# A helical minibinder against a Burkholderia DUF3022 protein

The target is a DUF3022 domain-containing protein from Burkholderia, or possibly one domain of it. Its site combines helices and loops, with hydrophobic side chains lying among charged and polar ones.

Target sequence: MAILSLLRQRKEKGRMPGISLQELAFAYRAGERCEIWAVECATESRPVWTVEVVLFDDKKSFSLQGQRGAQRTWRDFDRVASVLKETCPGLTEIKVKFANSPNNGGQQKVSENEQ

Starting binder, 67 residues: ESMAGLPEETRRLLGVLAESLERARAAGGPDALARMERIRDVMREYMADRPEAARRMVDINHDRAVQ

Backbone model:
């Protein structure tokens, strides 16, 4: 289907495809297994939080975005947790990556330009 | 399928559900029918709980028919 191809297309360009909060809510209500990651990203000033979601039988990863395609960020982890619990009622766990984790640095470079 | 008149947001939402539905059908197994029915229920609730969006879809199709 053309819509499914559009979702896959962004992954093929080496960028993580986007998903909105409403799309995540739909997948969750449909019974899809949603593996949700809160990812801390270092900045020049204060760190920010982003969300990555693994869907569709662990084969596709998505970056949580607004409807216009900008990656959603939050300053406070508490806000991230609240939004996710509201979006996915009954969610019992999320995974967390901190910016100072050795493994986190490699994965963040994929979603951010190398410098 | 005839999704060309739908807003992009609606197309993406239905796309998520269509992917889930296809995966449930392809996987089969003892829970396949229940999963497919759950997904169809989510689609049905979307259309029922968003009469403005459903009305826009009808209006778009009506405008095409009047041409």
């Amino acid at each position: 289907m053309a819509i499914l191809s559009l979702l896959r297309q962004r992954k093929e360009k080496g960028r993580m495809p986007g998903i909105s909060l409403q799309e995540l809510a739909f997948a969750y209500r449909a019974g899809e297994r949603c593996e949700i990651w809160a990812v801390e990203c270092a900045t020049e000033s204060r760190p920010v939080w982003t969300v990555e979601v693994v869907l569709f039988d662990d084969k596709k990863s998505f970056s949580l975005q607004g409807q216009r395609g900008a990656q959603r960020t939050w300053r406070d982890f508490d806000r991230v947790a609240s939004v996710l619990k509201e979006t996915c009622p009954g969610l019992t766990e999320i995974k967390v990556k901190f910016a100072n984790s050795p493994n986190n640095g490699g994965q963040q470079k994929v979603s951010e330009n190398e410098q | 399928e005839s999704m060309a008149g739908l807003p992009e947001e609606t197309r993406r939402l239905l796309g998520v559900l269509a992917e889930s539905l296809e995966r449930a059908r392809a996987a089969g197994g003892p829970d396949a029918l229940a999963r497919m029915e759950r997904i169809r229920d989510v689609m049905r609730e979307y259309m029922a709980d968003r009469p403005e969006a459903a009305r826009r879809m009808v209006d778009i199709n009506h405008d095409r028919a009047v041409q």

All structures and outcomes here are computed predictions, untested by experiment. Each design makes one change to the template, the best binder so far, and replaces it only if predicted to bind better.

## Along the binder's first two helices

Predicted affinity after changing glutamate 9 to aspartate stands level with that of the starting template, which is kept. This shortens an acidic side chain in helix 1. Neither binder can be placed reliably on the target, so there are no contacts to compare.

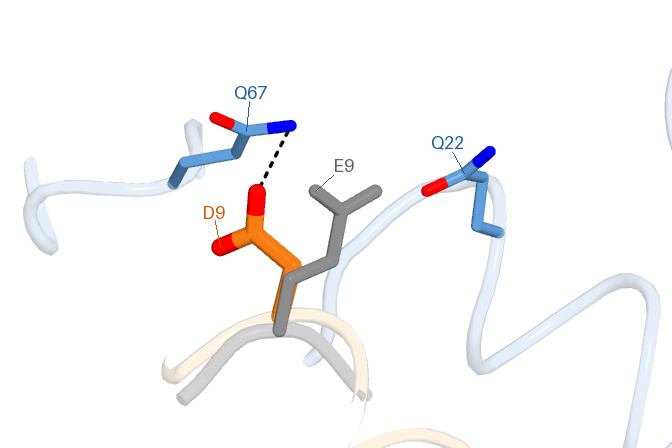
Glutamate 9 to aspartate, with the old side chain gray, the new one orange, and target Gln22 and Gln67 blue. Here and below, any dashes link polar atoms that lie close in one sampled model; the description keeps to bonds found in a majority of the models.

In this binder, changing tyrosine 46 to methionine reduces predicted binding. A flexible chain replaces an aromatic ring in helix 2, but both binding modes are uncertain, leaving the loss unexplained.

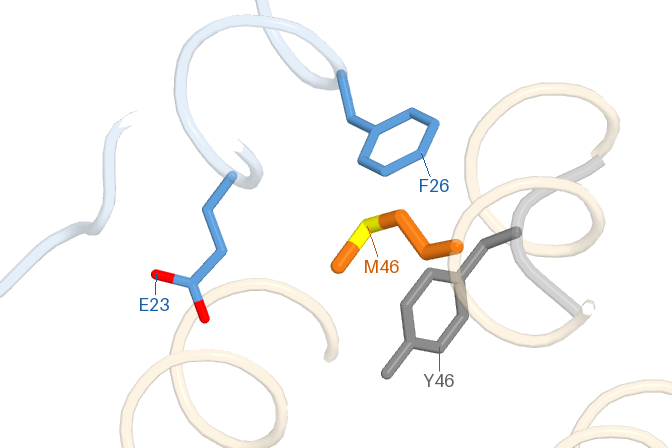
Tyrosine 46 to methionine near target Glu23 and Phe26, with the old binder laid onto the new pose.

With glycine 15 changed to alanine, predicted affinity rises sharply, and this design becomes the template. The binder now takes a well-defined position, with Ala15 against target Leu6 and Leu7. The added methyl group probably both steadies helix 1, since alanine favors helices far more than glycine does, and offers the leucines a nonpolar surface.

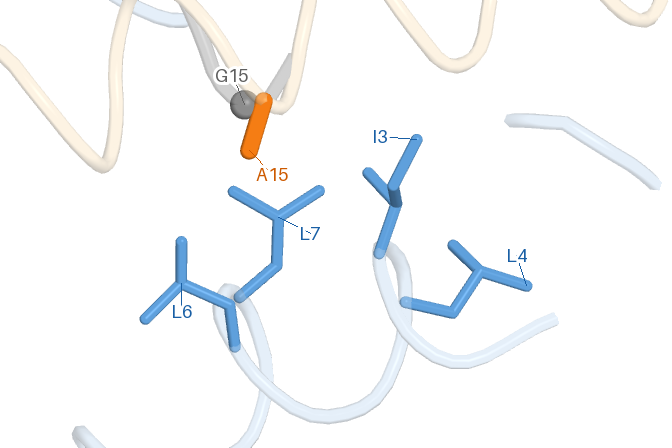
Glycine 15 to alanine, with target Ile3, Leu4, Leu6 and Leu7.

Modelled affinity after changing isoleucine 39 to glutamate stands far below the template's. Ile39, in helix 2, rests on target Ala30, whereas the glutamate design has no dependable placement. Alanine's methyl group cannot compensate a charge for lost water, which may explain the penalty.

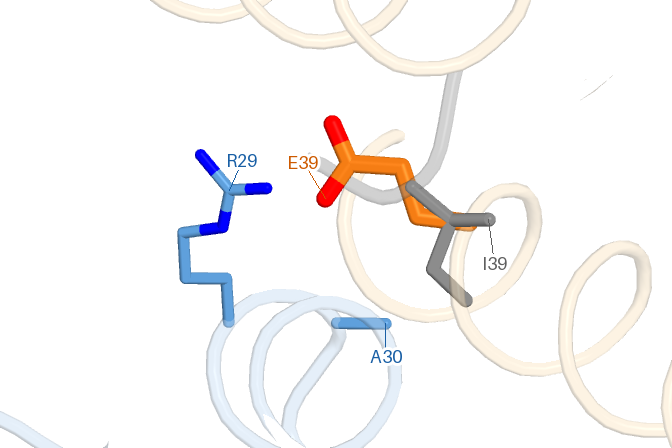
Isoleucine 39 to glutamate, with target Arg29 and Ala30.

## The target helix from Gln22 to Ala30

Changing tyrosine 46 to glutamate boosts predicted binding, and Glu46 joins the template. Tyr46 lies against target Phe26, while glutamate forms a salt bridge, a pairing of opposite charges, with target Arg29. Binder Val42 and Met43 take up contact with Phe26, as binder Leu13, Val16 and Ile39 leave target Phe26, Ala27 and Ala30, respectively. The likely benefit is a new charge pair with the target's ring still covered.

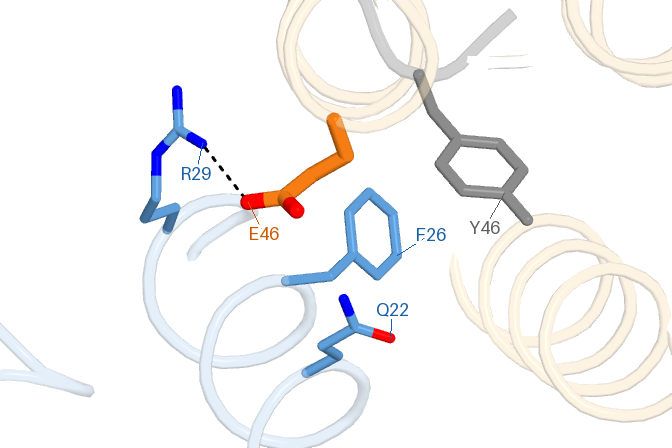
Tyrosine 46 to glutamate, with target Gln22, Phe26 and Arg29.

With leucine 13 changed to lysine, computed affinity falls steeply. Leu13, in helix 1, fits against target Gln22 and Glu23, and with lysine the binding mode becomes uncertain. A positive charge might seem suited to Glu23, but polar side chains also have carbon stems, and leucine probably fits those better.

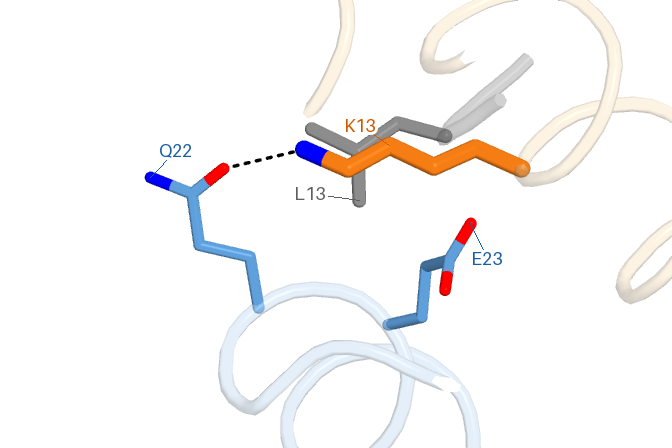
Leucine 13 to lysine, with target Gln22 and Glu23.

Expected affinity after changing glutamate 46 to leucine stands far below the template's. Leucine trades the salt bridge with target Arg29 for contact with target Phe26. Binder Val16 and Met43 leave that ring, while Leu13 reaches it and Val16 meets target Ala27. As with tyrosine, hydrophobic contact here appears to be worth less than the charge pair.

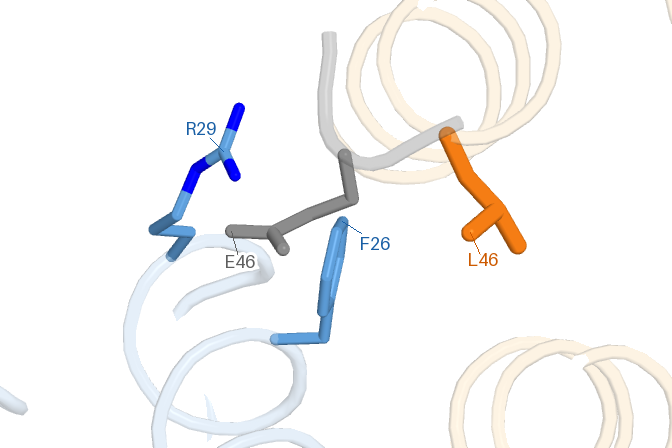
Glutamate 46 to leucine, with target Phe26 and Arg29.

## Helix 1 and the target surface opposite

In this binder, changing glutamate 8 to aspartate reduces modelled binding. Glu8 makes a hydrogen bond to target Gln9 and a salt bridge with target Arg10, but Asp8 keeps no lasting contact. The charge is the same, so the likely problem is reach: aspartate is one carbon shorter.

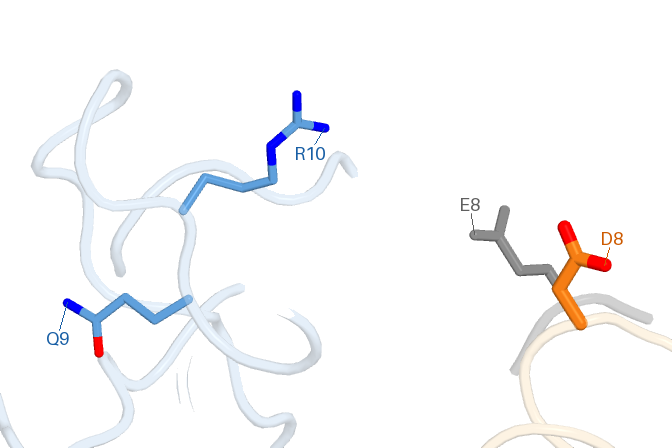
Glutamate 8 to aspartate, with target Gln9 and Arg10.

With glutamate 19 changed to glycine, predicted affinity falls a long way. Glu19 leans on Phe56 in a target loop, and without it the binder has no reliable placement. Glycine both removes the side chain and tends to loosen a helix, and either effect could be responsible.

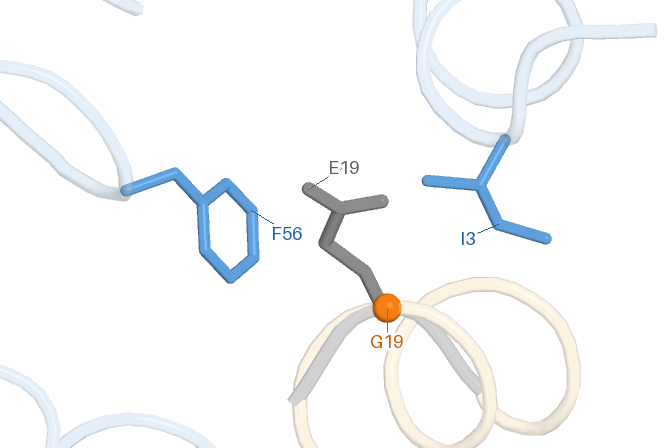
Glutamate 19 to glycine near target Ile3 and Phe56, with the variant laid onto the template's pose.

Computed affinity after changing valine 16 to leucine stands above the template's, so Leu16 is carried forward. Valine touches target Leu7, Glu23 and Phe26. Leucine keeps the latter two and exchanges Leu7 for Phe56, while binder Ser20 also meets Phe26. The longer side chain plausibly helps by spanning both aromatic rings, and leucine generally suits a helix better than valine.

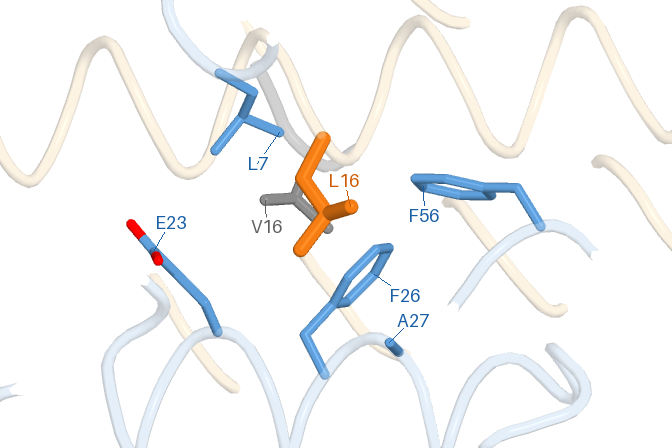
Valine 16 to leucine, with target Leu7, Glu23, Phe26, Ala27 and Phe56.

## Helix 2 beside target Arg29

Changing valine 42 to asparagine reduces predicted binding. Val42 sits against target Phe26 and Arg29; asparagine keeps Arg29 and hydrogen bonds to it, but loses the ring. Binder Ile39 regains target Ala30, yet binder Leu16 loses Phe56, Ser20 loses Phe26, and Arg23 loses its hydrogen bond to the Phe56 backbone. One new polar bond apparently cannot repay the looser fit around the target's phenylalanines.

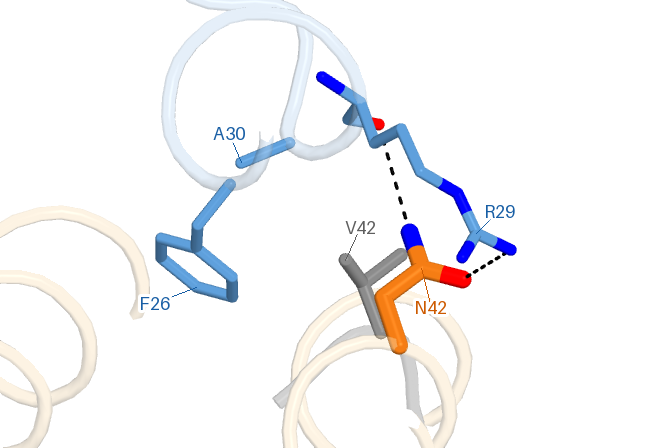
Valine 42 to asparagine, with target Phe26, Arg29 and Ala30.

With arginine 38 changed to lysine, expected affinity stays about where it was, and the template keeps arginine. Arg38 hydrogen bonds to the backbone of target Arg29 and Ala30, whereas lysine only grazes Arg29. Binder Arg23 also loses its bond to the backbone of target Phe56. These bonds seem to add little, perhaps because water can replace them.

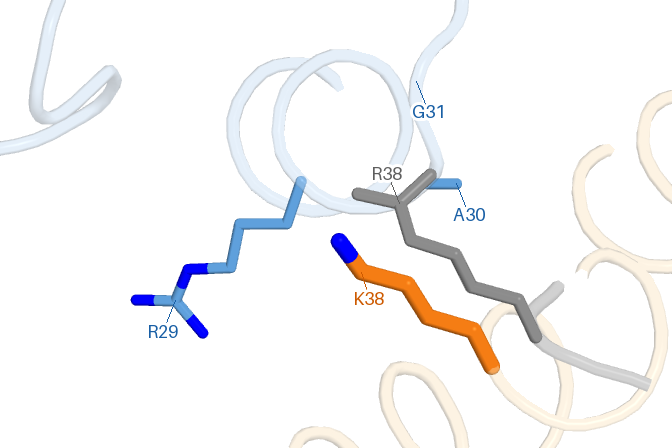
Arginine 38 to lysine, with target Arg29, Ala30 and Gly31.

## Helix 1 across the target's helices and loops

Predicted affinity after changing leucine 16 to glutamate stands far below the template's. Leucine's contacts with target Glu23, Phe26 and Phe56 give way to an uncertain binding mode. Glutamate would put a negative charge beside two nonpolar rings and another acid, probably a poor setting for it compared with valine or leucine.

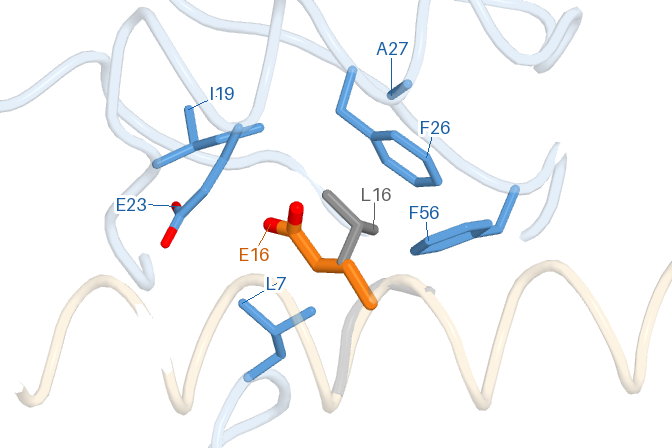
Leucine 16 to glutamate near target Glu23, Phe26 and Phe56, with the variant laid onto the template's pose.

In this binder, changing arginine 23 to proline greatly reduces computed binding. Arg23 forms a salt bridge with target Glu32, lies against target Phe56 and hydrogen bonds to its backbone. Proline merely brushes Phe56 and Asp57. Binder Leu17 and Ser20 leave target Phe26, and Ser20 loses its bond to Glu32. New contacts, from binder Glu19 to target Lys60 and binder Arg38 to target Ala30, do not compensate. Proline lacks a backbone hydrogen bond donor, so it may also distort helix 1.

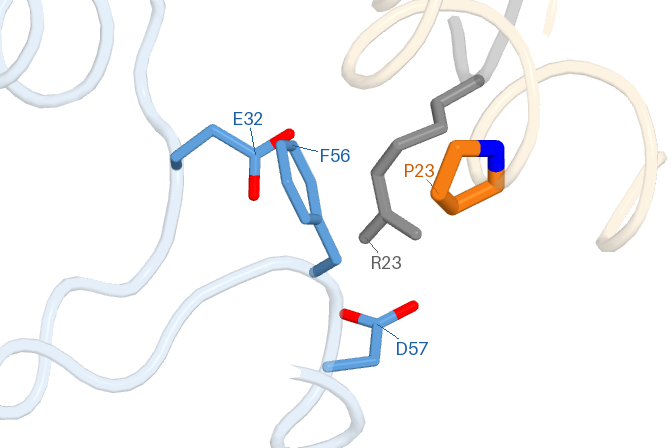
Arginine 23 to proline, with target Glu32, Phe56 and Asp57.

With leucine 13 changed to threonine, modelled affinity falls sharply, and the binder's placement becomes unreliable. Threonine is shorter, more polar and branched close to the backbone, so it probably cannot reproduce leucine's fit against target Gln22 and Glu23.

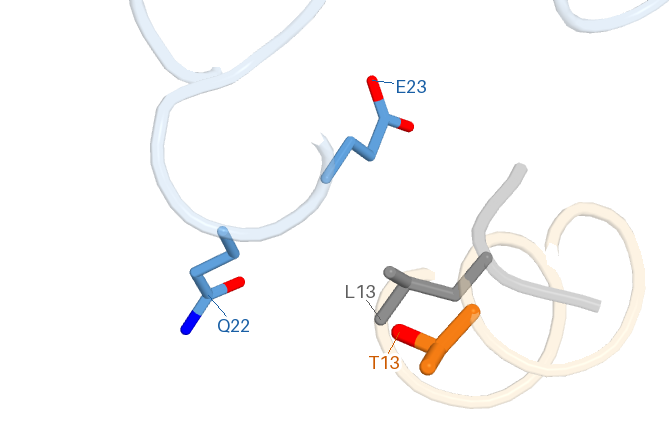
Leucine 13 to threonine, with target Gln22 and Glu23.

Expected affinity after changing alanine 18 to isoleucine stands level with that of the template, which keeps alanine. Ala18 has no persistent contact, and isoleucine only skims target Ile3. The position appears too peripheral for extra hydrophobic bulk to matter.

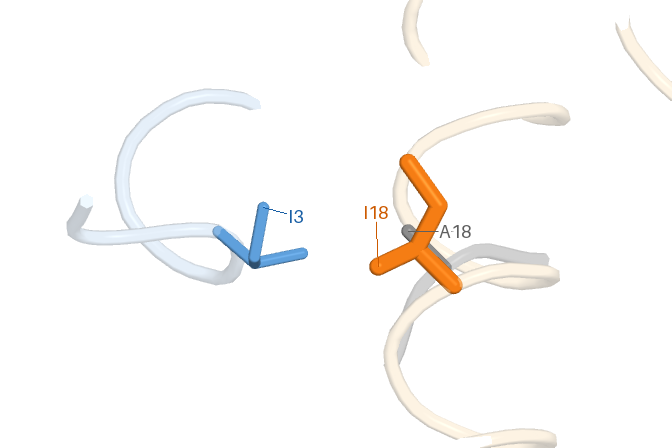
Alanine 18 to isoleucine, with target Ile3.

Changing arginine 23 to methionine reduces predicted binding. Methionine still lies against target Phe56, but cannot make the backbone hydrogen bond or the salt bridge with target Glu32. Binder Ser20 loses its bond to Glu32 too. This suggests that arginine's charged tip matters, while retained packing and a helix-friendly residue may explain why the loss is milder than with proline.

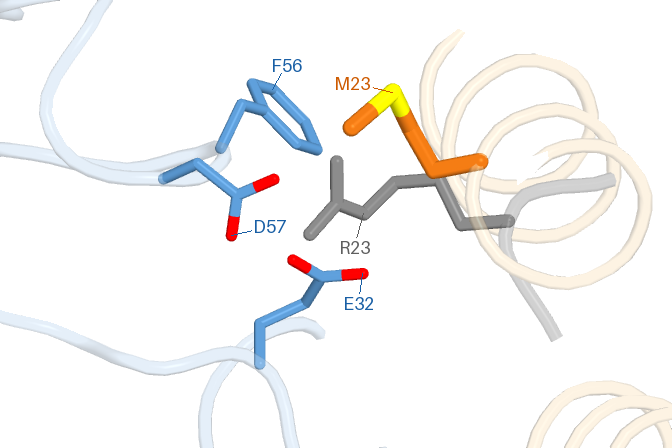
Arginine 23 to methionine, with target Glu32, Phe56 and Asp57.

With arginine 12 changed to isoleucine, computed affinity drops heavily. Arg12 lies along target Leu7 and Glu23, pairs with the Glu23 charge and hydrogen bonds to the backbone of target Gly18. Isoleucine retains only packing against Glu23, and binder Leu13 loses target Gln22. The position seems to need arginine's combination of length and charge.

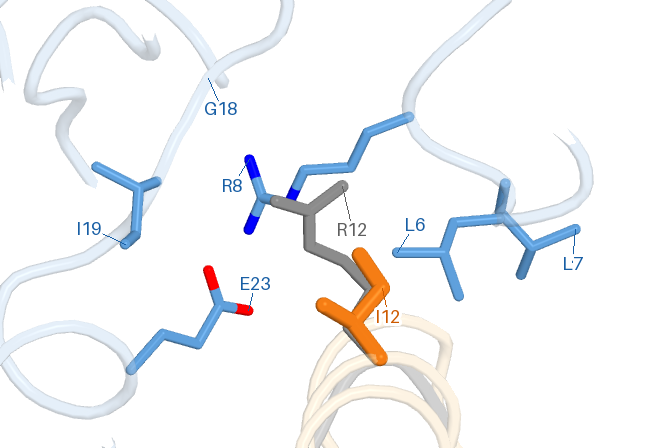
Arginine 12 to isoleucine, with target residues including Leu7, Gly18 and Glu23.

Predicted affinity after changing leucine 13 to phenylalanine stands far below the template's. Phenylalanine keeps target Gln22 and Glu23 and even adds Phe26, so the contacts do not explain the loss. Taken with lysine and threonine, it suggests a position sensitive to shape as well as polarity.

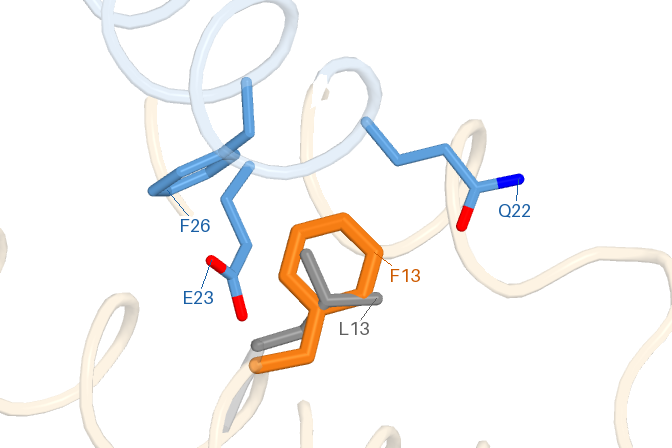
Leucine 13 to phenylalanine, with target Gln22, Glu23 and Phe26.

## The whole interface

The best design combines glycine 15 to alanine, valine 16 to leucine and tyrosine 46 to glutamate. It is predicted to bind far better than the start, with a confidently modelled interface.

Final binder: ESMAGLPEETRRLLALLAESLERARAAGGPDALARMERIRDVMREEMADRPEAARRMVDINHDRAVQ

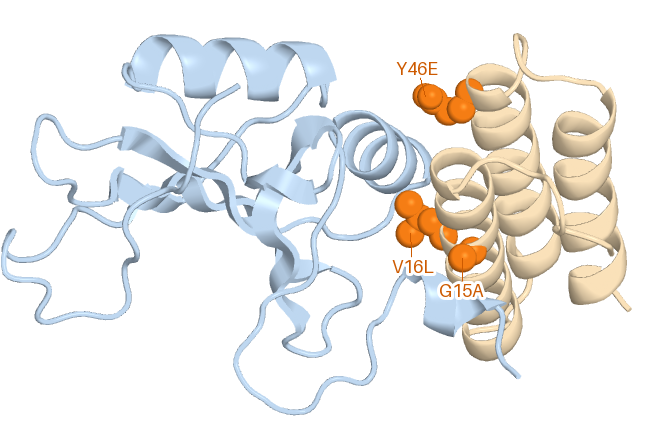
The final complex, with the target pale blue, the binder pale orange and side chains that differ from the start as orange spheres.

The predictions favor a binder that covers the target's nonpolar patches with well-fitted side chains. Binder Leu16 spans target Phe26 and Phe56, while binder Leu17, Ser20, Ile39, Val42 and Met43 surround Phe26 and Glu19 rests on Phe56. Binder Ala15 meets target Ile3 and Leu7, and position 13 prefers leucine to every alternative tried.

Around this center, they favor long side chains of complementary charge: binder Arg12 for target Glu23, Arg23 for target Glu32, and Glu46, alongside Glu45, for target Arg29. Glutamate is also preferred to aspartate at binder position 8, although it is not among the final contacts. Positions 18 and 38 tolerate the changes tried.

They disfavor glycine or proline within helix 1, acidic or amide side chains at the nonpolar positions 16, 39 and 42, and hydrophobic replacements that give up the salt bridges at 12, 23 and 46.